Client: What is the target?

Consultant: A DUF2288 domain-containing protein from Geobacteraceae, possibly just one domain of it.

Client: My binder is a nanobody, and both chains are numbered sequentially.

Target: MSAIKEELATKIDSTDWLSLRAHLERGGVIIVDPMLDLAEVGAAVANDEVKTVERWLLSGLLSKPSAEQIQAWDAESGKSFLCLIVSPYVLAQEERPVKG

Starting nanobody: QVQLVESGGGLVQAGGSLRLSCAASGSITSDNPMGWYRQAPGKQRDFLAVIITETDPGYADSVKGRFTISRDNAKNTAYLQMNSLKVEDTAVYYCAATREEELFTVYWGQGTQVTVSS

A model of the two together, with the target as the first chain:
């Protein structure tokens, strides 16, 4: 129940793009739209809530990194993500500074 | 084997309507979500609509109220009814689907051209 989401929330960590990029070779990096709650997505994946994940995926709220995104992030200094590992996947959400 | 075949595209005057169809075959069944995207030249592919079940649609804000997604499970076919078309709707329209066995994989059709003339 909510215990899985709460546990996963404690495991969210900030990670720079270079560290995240190293996981791309395994194909397990999933980009999570900023409008979604990363822990909630993690819980849905961990609980095998397939229909929920499919709706997010087809709505474009979950995606694999595109070549254009990778190129842009490679060029960006200090790019960071909130990351949550739900094996074998790494769920990553772009970090947007509130104060910019 | 996943096959998605779009049809129903063509030339239509602004203000007109068009209905697109996407016939699914192979391992895509009535239990798998289907959706529609479009891509204009030089633009990235944009989400339009998704349907999980015959009664559970979702839409992008840009097309809400003008486009309706529906599904005929007996024919394993998704539809996109497009009303009040604008020149800006000119694009290649793609059908998409997922399968529960291949989480995070999106299957795409070949696309169908829609051209809206003023």
């Amino acid at each position: 129940m909510s215990a899985i989401k709460e546990e996963l929330a404690t495991k969210i960590d900030s990670t720079d793009w270079l560290s995240l990029r190293a996981h791309l070779e395994r194909g397990g990096v999933i980009i999570v739209d900023p409008m979604l709650d990363l822990a909630e997505v993690g819980a849905a994946v961990a609980n095998d809530e397939v229909k929920t994940v499919e709706r997010w995926l087809l709505s474009g709220l979950l995606s694999k990194p595109s070549a254009e995104q990778i190129q842009a992030w490679d060029a960006e200094s200090g790019k960071s993500f909130l990351c949550l590992i739900v094996s074998p996947y790494v769920l990553a959400q772009e970090e947007r500074p509130v104060k910019g | 084997q996943v096959q998605l075949v779009e049809s129903g595209g063509g030339l239509v005057q602004a203000g007109g309507s068009l209905r697109l169809s996407c016939a699914a075959s192979g391992s895509i069944t009535s239990d798998n979500p289907m959706g529609w995207y479009r891509q204009a030249p030089g633009k990235q592919r944009d989400f339009l609509a998704v349907i999980i079940t015959e009664t559970d649609p979702g839409y992008a804000d840009s097309v809400k109220g003008r486009f309706t997604i529906s599904r005929d499970n007996a024919k394993n076919t998704a539809y996109l009814q497009m009303n009040s078309l604008k020149v800006e709707d000119t694009a290649v329209y793609y059908c998409a689907a997922t399968r529960e066995e291949e989480l995070f994989t999106v299957y795409w059709g070949q696309g169908t051209q829609v051209t809206v003339s003023s």

Where is the site?

Consultant: Mainly along the target's helix from Val50 to Ser59, with neighboring loops and strand residues Ile30 and Tyr89. The structures and binding outcomes here are all computed, not measured.

Client: What does L103K/V106I do to the nanobody?

Consultant: It ranks better and becomes the current lead. Position 103 in CDR3 trades contact with target Val53 for a salt bridge to Asp48 and packing on Tyr89. Ile106 keeps target Leu57 and adds Leu58. Either mutation could be responsible.

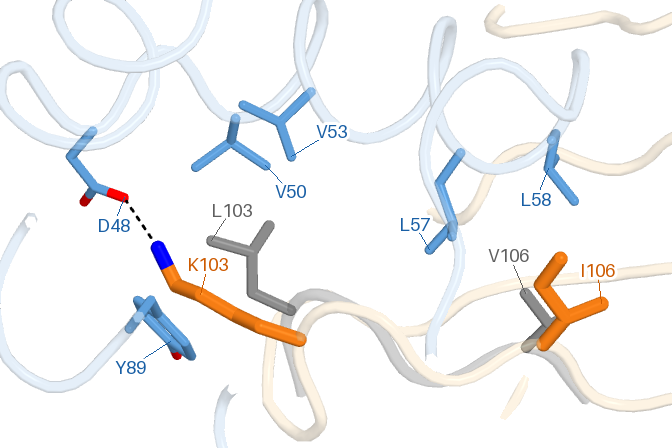
L103K/V106I near target Asp48, Leu57, Leu58 and Tyr89, with old side chains gray, new ones orange and target residues blue. Only one of the repeated predictions is pictured each time, with dashes for its possible hydrogen bonds; a bond that most other predictions lack is treated as absent in the text.

Client: And P33S/G35E/A96P?

Consultant: It scores far below the current lead, with no reliable pose. All three original residues lie against or near target Leu58, where a charged glutamate may be unwelcome, though blame cannot be assigned.

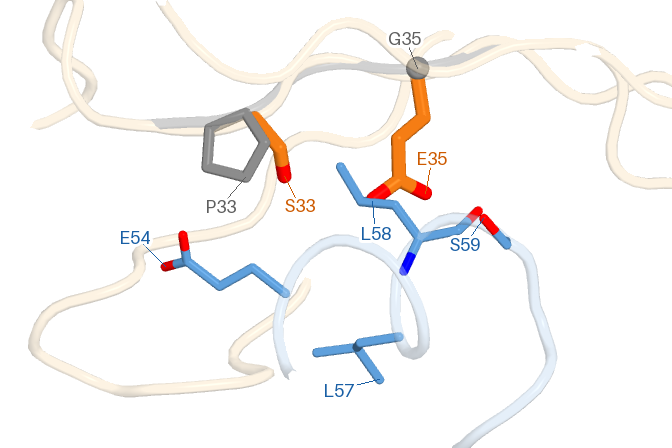
P33S and G35E overlaid on the earlier pose, near target Glu54 and Leu58.

Client: What about T98K/F104V?

Consultant: Predicted binding is much weaker, and the placement is uncertain. In CDR3, Thr98 rests on target Leu57 and Leu58, while Phe104 covers Ile30, Val53, Lys64 and Tyr89. Adding charge and removing the ring could each spoil nonpolar packing.

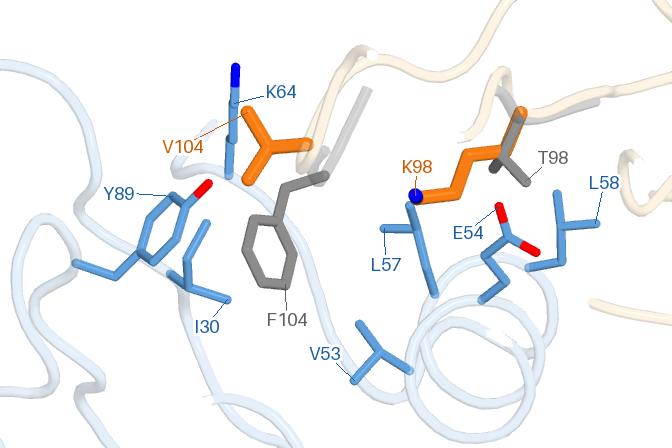
T98K/F104V overlaid on the earlier pose, near target Ile30, Leu57 and Tyr89.

Client: E102N?

Consultant: It ranks worse. Neither side chain holds a steady target contact from this CDR3 position, and binder Thr98 even gains target Glu54, so contacts don't explain the drop.

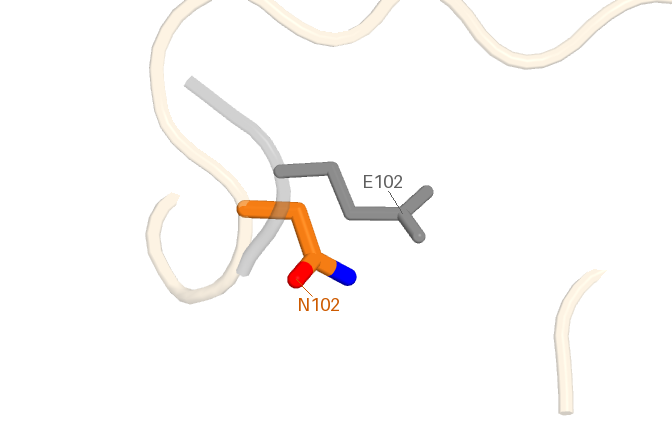
E102N, with no target residue close enough to draw.

Client: How does A96I fare?

Consultant: The modelled interface improves, making this the current lead. At the base of CDR3, alanine only grazes target Leu58, whereas isoleucine packs against it, probably filling a gap. Binder Tyr37 gives up its packing there, and Thr98 shifts from target Leu57 to Glu54.

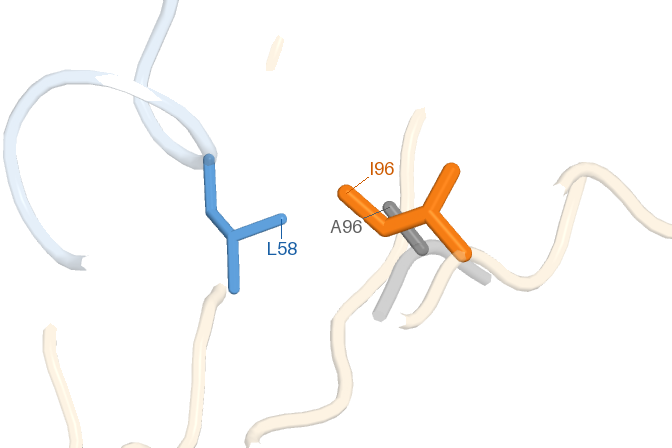
A96I beside target Leu58.

Client: M34V/E100R?

Consultant: The ranking is essentially unchanged, so neither is kept. Position 34 in CDR1 skims target Leu58 either way. Arg100 replaces a like-charge approach to target Asp48 with a salt bridge to Glu54, but binder Thr98 and Lys103 lose some packing, perhaps cancelling the benefit.

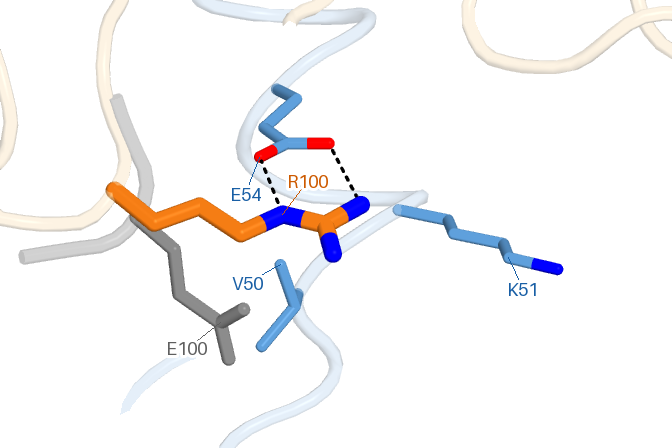
E100R near target Val50, Lys51 and Glu54.

Client: What happens with P33Y/G58L?

Consultant: This mutant scores below the current lead. Tyr33 in CDR1 keeps proline's contacts and adds target Lys51 and Arg55, hydrogen-bonding to the latter. The new CDR2 leucine also meets that arginine, but binder Ile52 and Asp56 lose it, so the bulk may displace more useful partners.

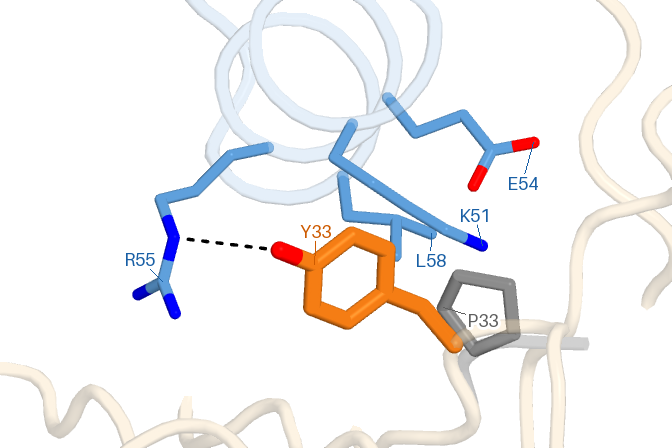
P33Y near target Lys51, Glu54, Arg55 and Leu58.

Client: V50A/I52S?

Consultant: Predicted binding is weaker. In CDR2, Ala50 still reaches target Leu58, but Ser52 loses isoleucine's packing on target Lys51, Glu54 and Arg55. Binder Asp56 also loses its salt bridge. The smaller side chains probably leave the helix less supported.

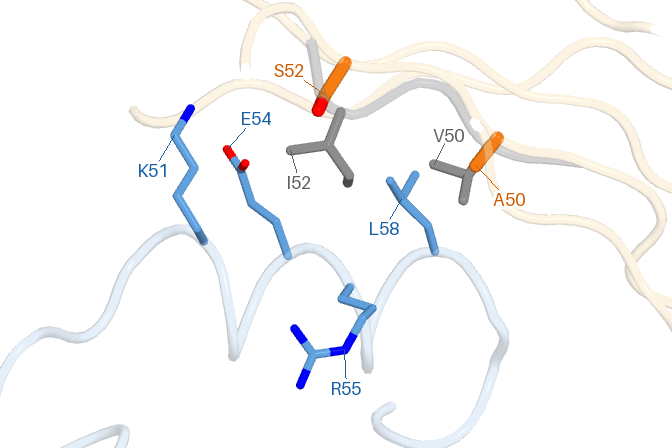
V50A/I52S near target Lys51, Glu54, Arg55 and Leu58.

Client: G58D?

Consultant: It scores level with the current lead and is not kept. Glycine scarcely reaches target Arg55, while aspartate forms a salt bridge. Binder Asp56 already pairs with that arginine, so a second partner may add little.

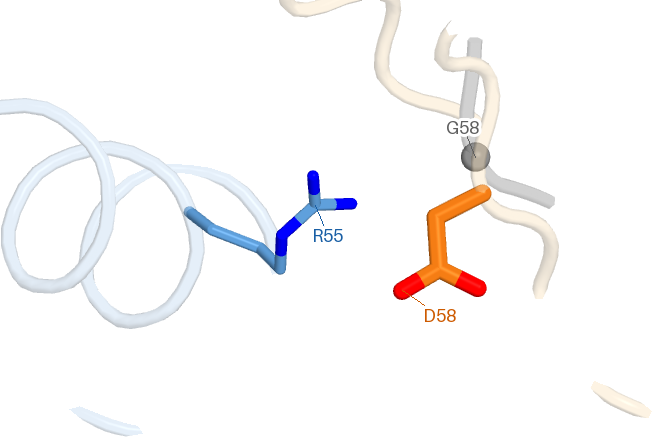
G58D beside target Arg55.

Client: And N32D/G58D/R99I?

Consultant: This ranks better and becomes the current lead. Asp58 again pairs with target Arg55. Positions 32 and 99 previously had no steady contact; now Asp32 sits near the like-charged target Glu54, and Ile99 brushes it. Binder Thr98 regains target Leu57. Since G58D alone is neutral, the other mutations probably contribute, though their own contacts hardly show how.

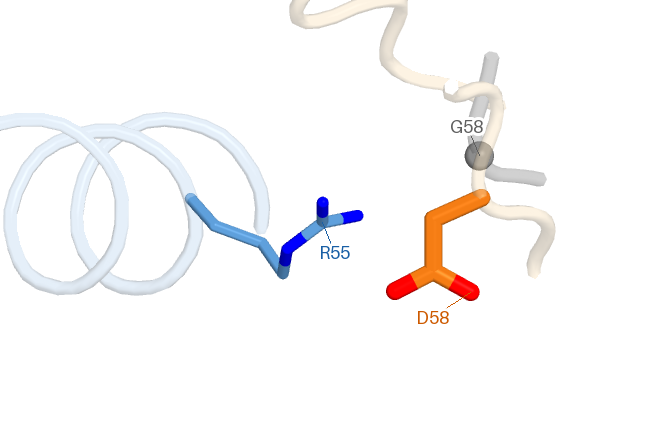
G58D beside target Arg55 in this triple mutant.

Client: D31Q/I96F/K103W?

Consultant: The modelled interface deteriorates sharply, leaving no dependable pose. Binder Asp31 meets target Lys51 through a backbone hydrogen bond, which glutamine could retain. Likelier causes are Phe96 crowding target Leu58, or Trp103 giving up the salt bridge to Asp48.

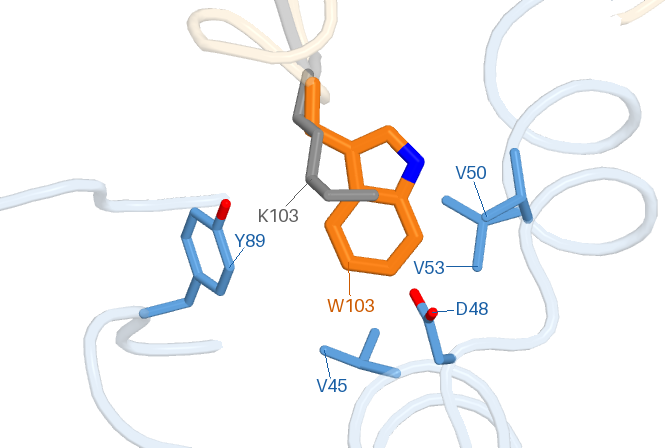
K103W overlaid near target Asp48, Val53 and Tyr89.

Client: What does F104W do?

Consultant: It ranks worse. Tryptophan keeps target Ile30, Val53 and Tyr89, adds Leu62 and Lys64, and hydrogen-bonds to Tyr89. The extra contacts don't explain a decline; perhaps the larger ring fits less comfortably.

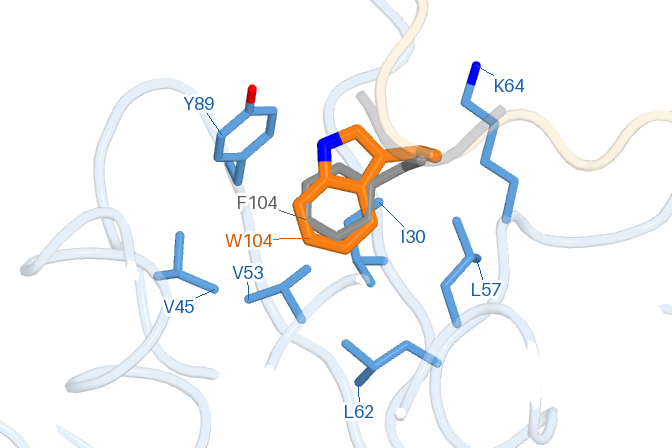
F104W among target Ile30, Val53, Leu62, Lys64 and Tyr89.

Client: E54P/P57M?

Consultant: Predicted binding is stronger, and this is now the current lead. Binder Glu54 has no steady contact, Pro57 only brushes target Arg55, and neither replacement engages the target. An effect on CDR2's shape is possible, but contacts offer no explanation.

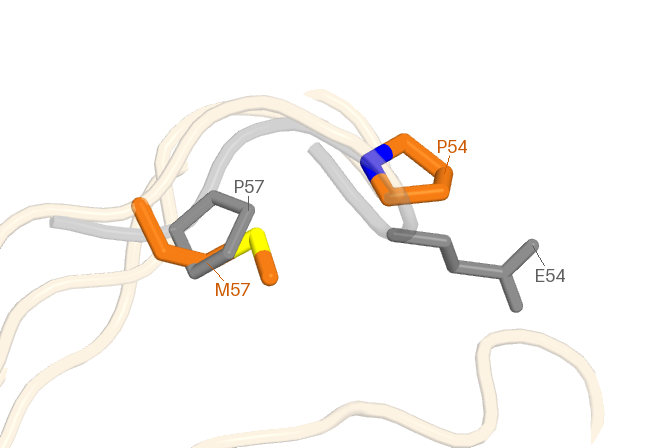
E54P/P57M, with no target residue close enough to draw.

Client: How about I96W?

Consultant: It scores far below the current lead and has no trustworthy pose. The space beside target Leu58 apparently suits isoleucine better than alanine, yet cannot take tryptophan.

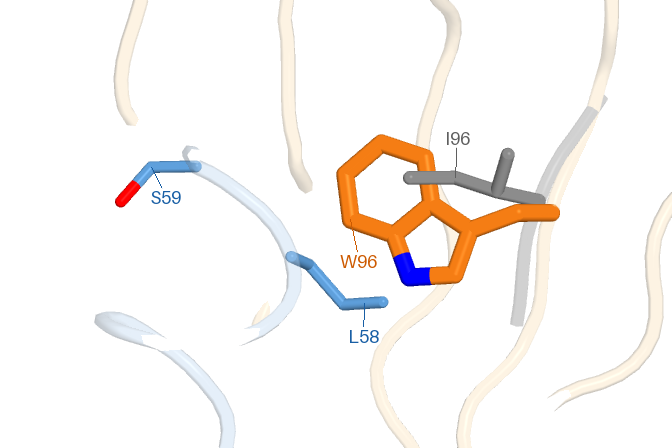
I96W overlaid on the earlier pose, near target Leu58 and Ser59.

Client: I106V?

Consultant: Predicted binding is about the same, so isoleucine stays. Both side chains pack on target Leu57 and Leu58. That suggests Lys103 drove the gain from L103K/V106I, although the background has since changed.

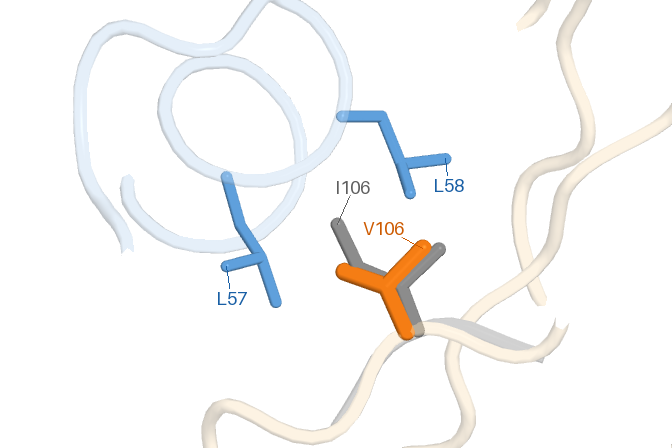
I106V beside target Leu57 and Leu58.

Client: D56E/T98P/F104V?

Consultant: The mutant ranks much worse, without a settled pose. It lengthens the acid paired with target Arg55, puts a backbone-constraining proline against the helix, and removes the ring contacting target Ile30, Val53 and Tyr89. Any of these could hurt.

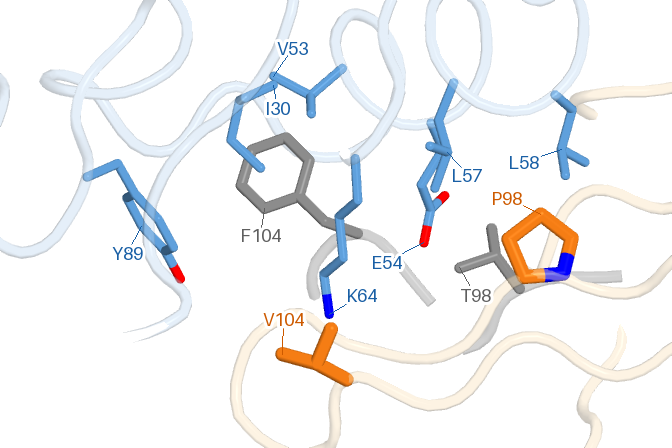
T98P and F104V overlaid on the earlier pose, near target Val53, Leu58 and Tyr89.

Client: P33I/E100M/I106L?

Consultant: Predicted binding is far weaker, and the nanobody moves. The original residues contact target Val50, Glu54, Leu57 and Leu58. Instead, Ile33 meets target His23 and Arg26, Met100 meets Arg26, and Leu106 meets Leu18 and Ser19. Which mutation prompts the move is unclear.

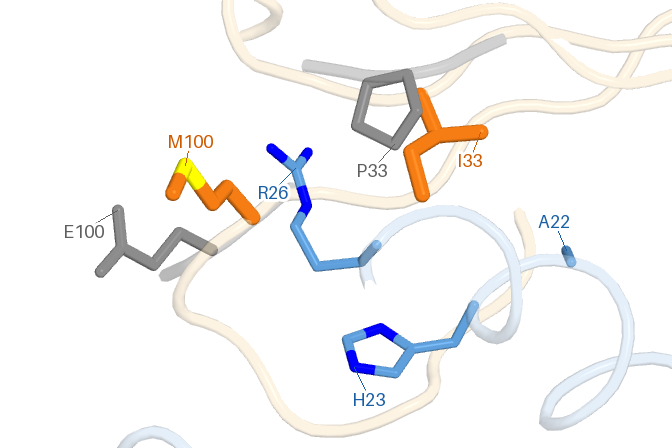
P33I and E100M near target Ala22, His23 and Arg26, with the old binder overlaid on the new pose.

Client: D58L/I96F/F104I?

Consultant: It falls far below the current lead, with no clear placement. It removes an acid paired with target Arg55, adds bulk beside target Leu58, and takes the aromatic ring from target Ile30 and Tyr89. Crowding by Phe96 would fit the tryptophan result, but is not isolated.

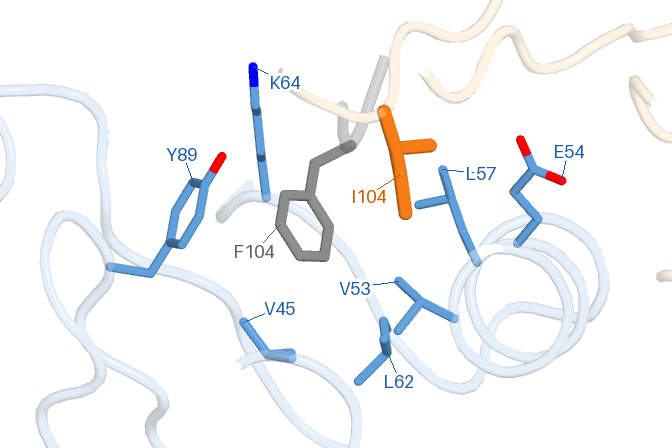
F104I overlaid on the earlier pose, near target Val53, Leu57 and Tyr89.

Client: And I52R/F104D?

Consultant: The modelled interface deteriorates severely, and no convincing pose emerges. Arginine replaces an isoleucine lying against the positive target Lys51 and Arg55, while aspartate replaces the ring on a largely nonpolar patch. Both look chemically mismatched.

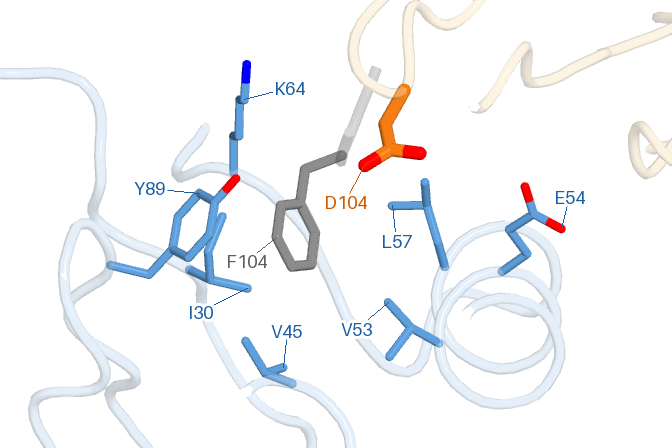
F104D overlaid on the earlier pose, near target Ile30, Val53 and Tyr89.

Client: Which design is best overall?

Consultant: The one carrying N32D/E54P/P57M/G58D/A96I/R99I/L103K/V106I. It ranks far better than the start, with a confidently predicted interface.

Its sequence: QVQLVESGGGLVQAGGSLRLSCAASGSITSDDPMGWYRQAPGKQRDFLAVIITPTDMDYADSVKGRFTISRDNAKNTAYLQMNSLKVEDTAVYYCIATIEEEKFTIYWGQGTQVTVSS

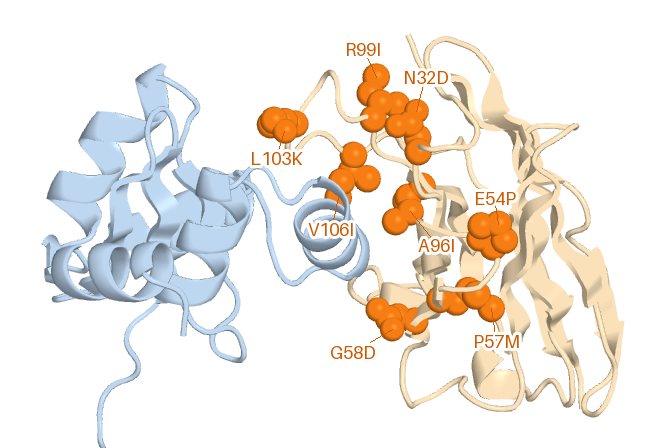
The final complex, with the target pale blue, the binder pale orange and side chains changed from the start as orange spheres.

Client: So what does this target want?

Consultant: The predictions favor snug nonpolar packing around target Leu57 and Leu58, supplied by binder Pro33, Phe47, Val50, Ile96, Thr98 and isoleucine or valine at 106, with framework Tyr37 hydrogen-bonding to the target backbone. They favor phenylalanine at 104 against target Ile30, Val53 and Tyr89, and isoleucine at 52 against target Lys51 and Arg55. Around that core, binder Lys103 complements target Asp48, and binder Asp56 complements Arg55.

They disfavor tryptophan at 96 or 104 and, less certainly because those mutations come in groups, shrinking 52 or 104 or putting charge into the nonpolar patches. Extra contacts and salt bridges alone do not guarantee stronger predicted binding.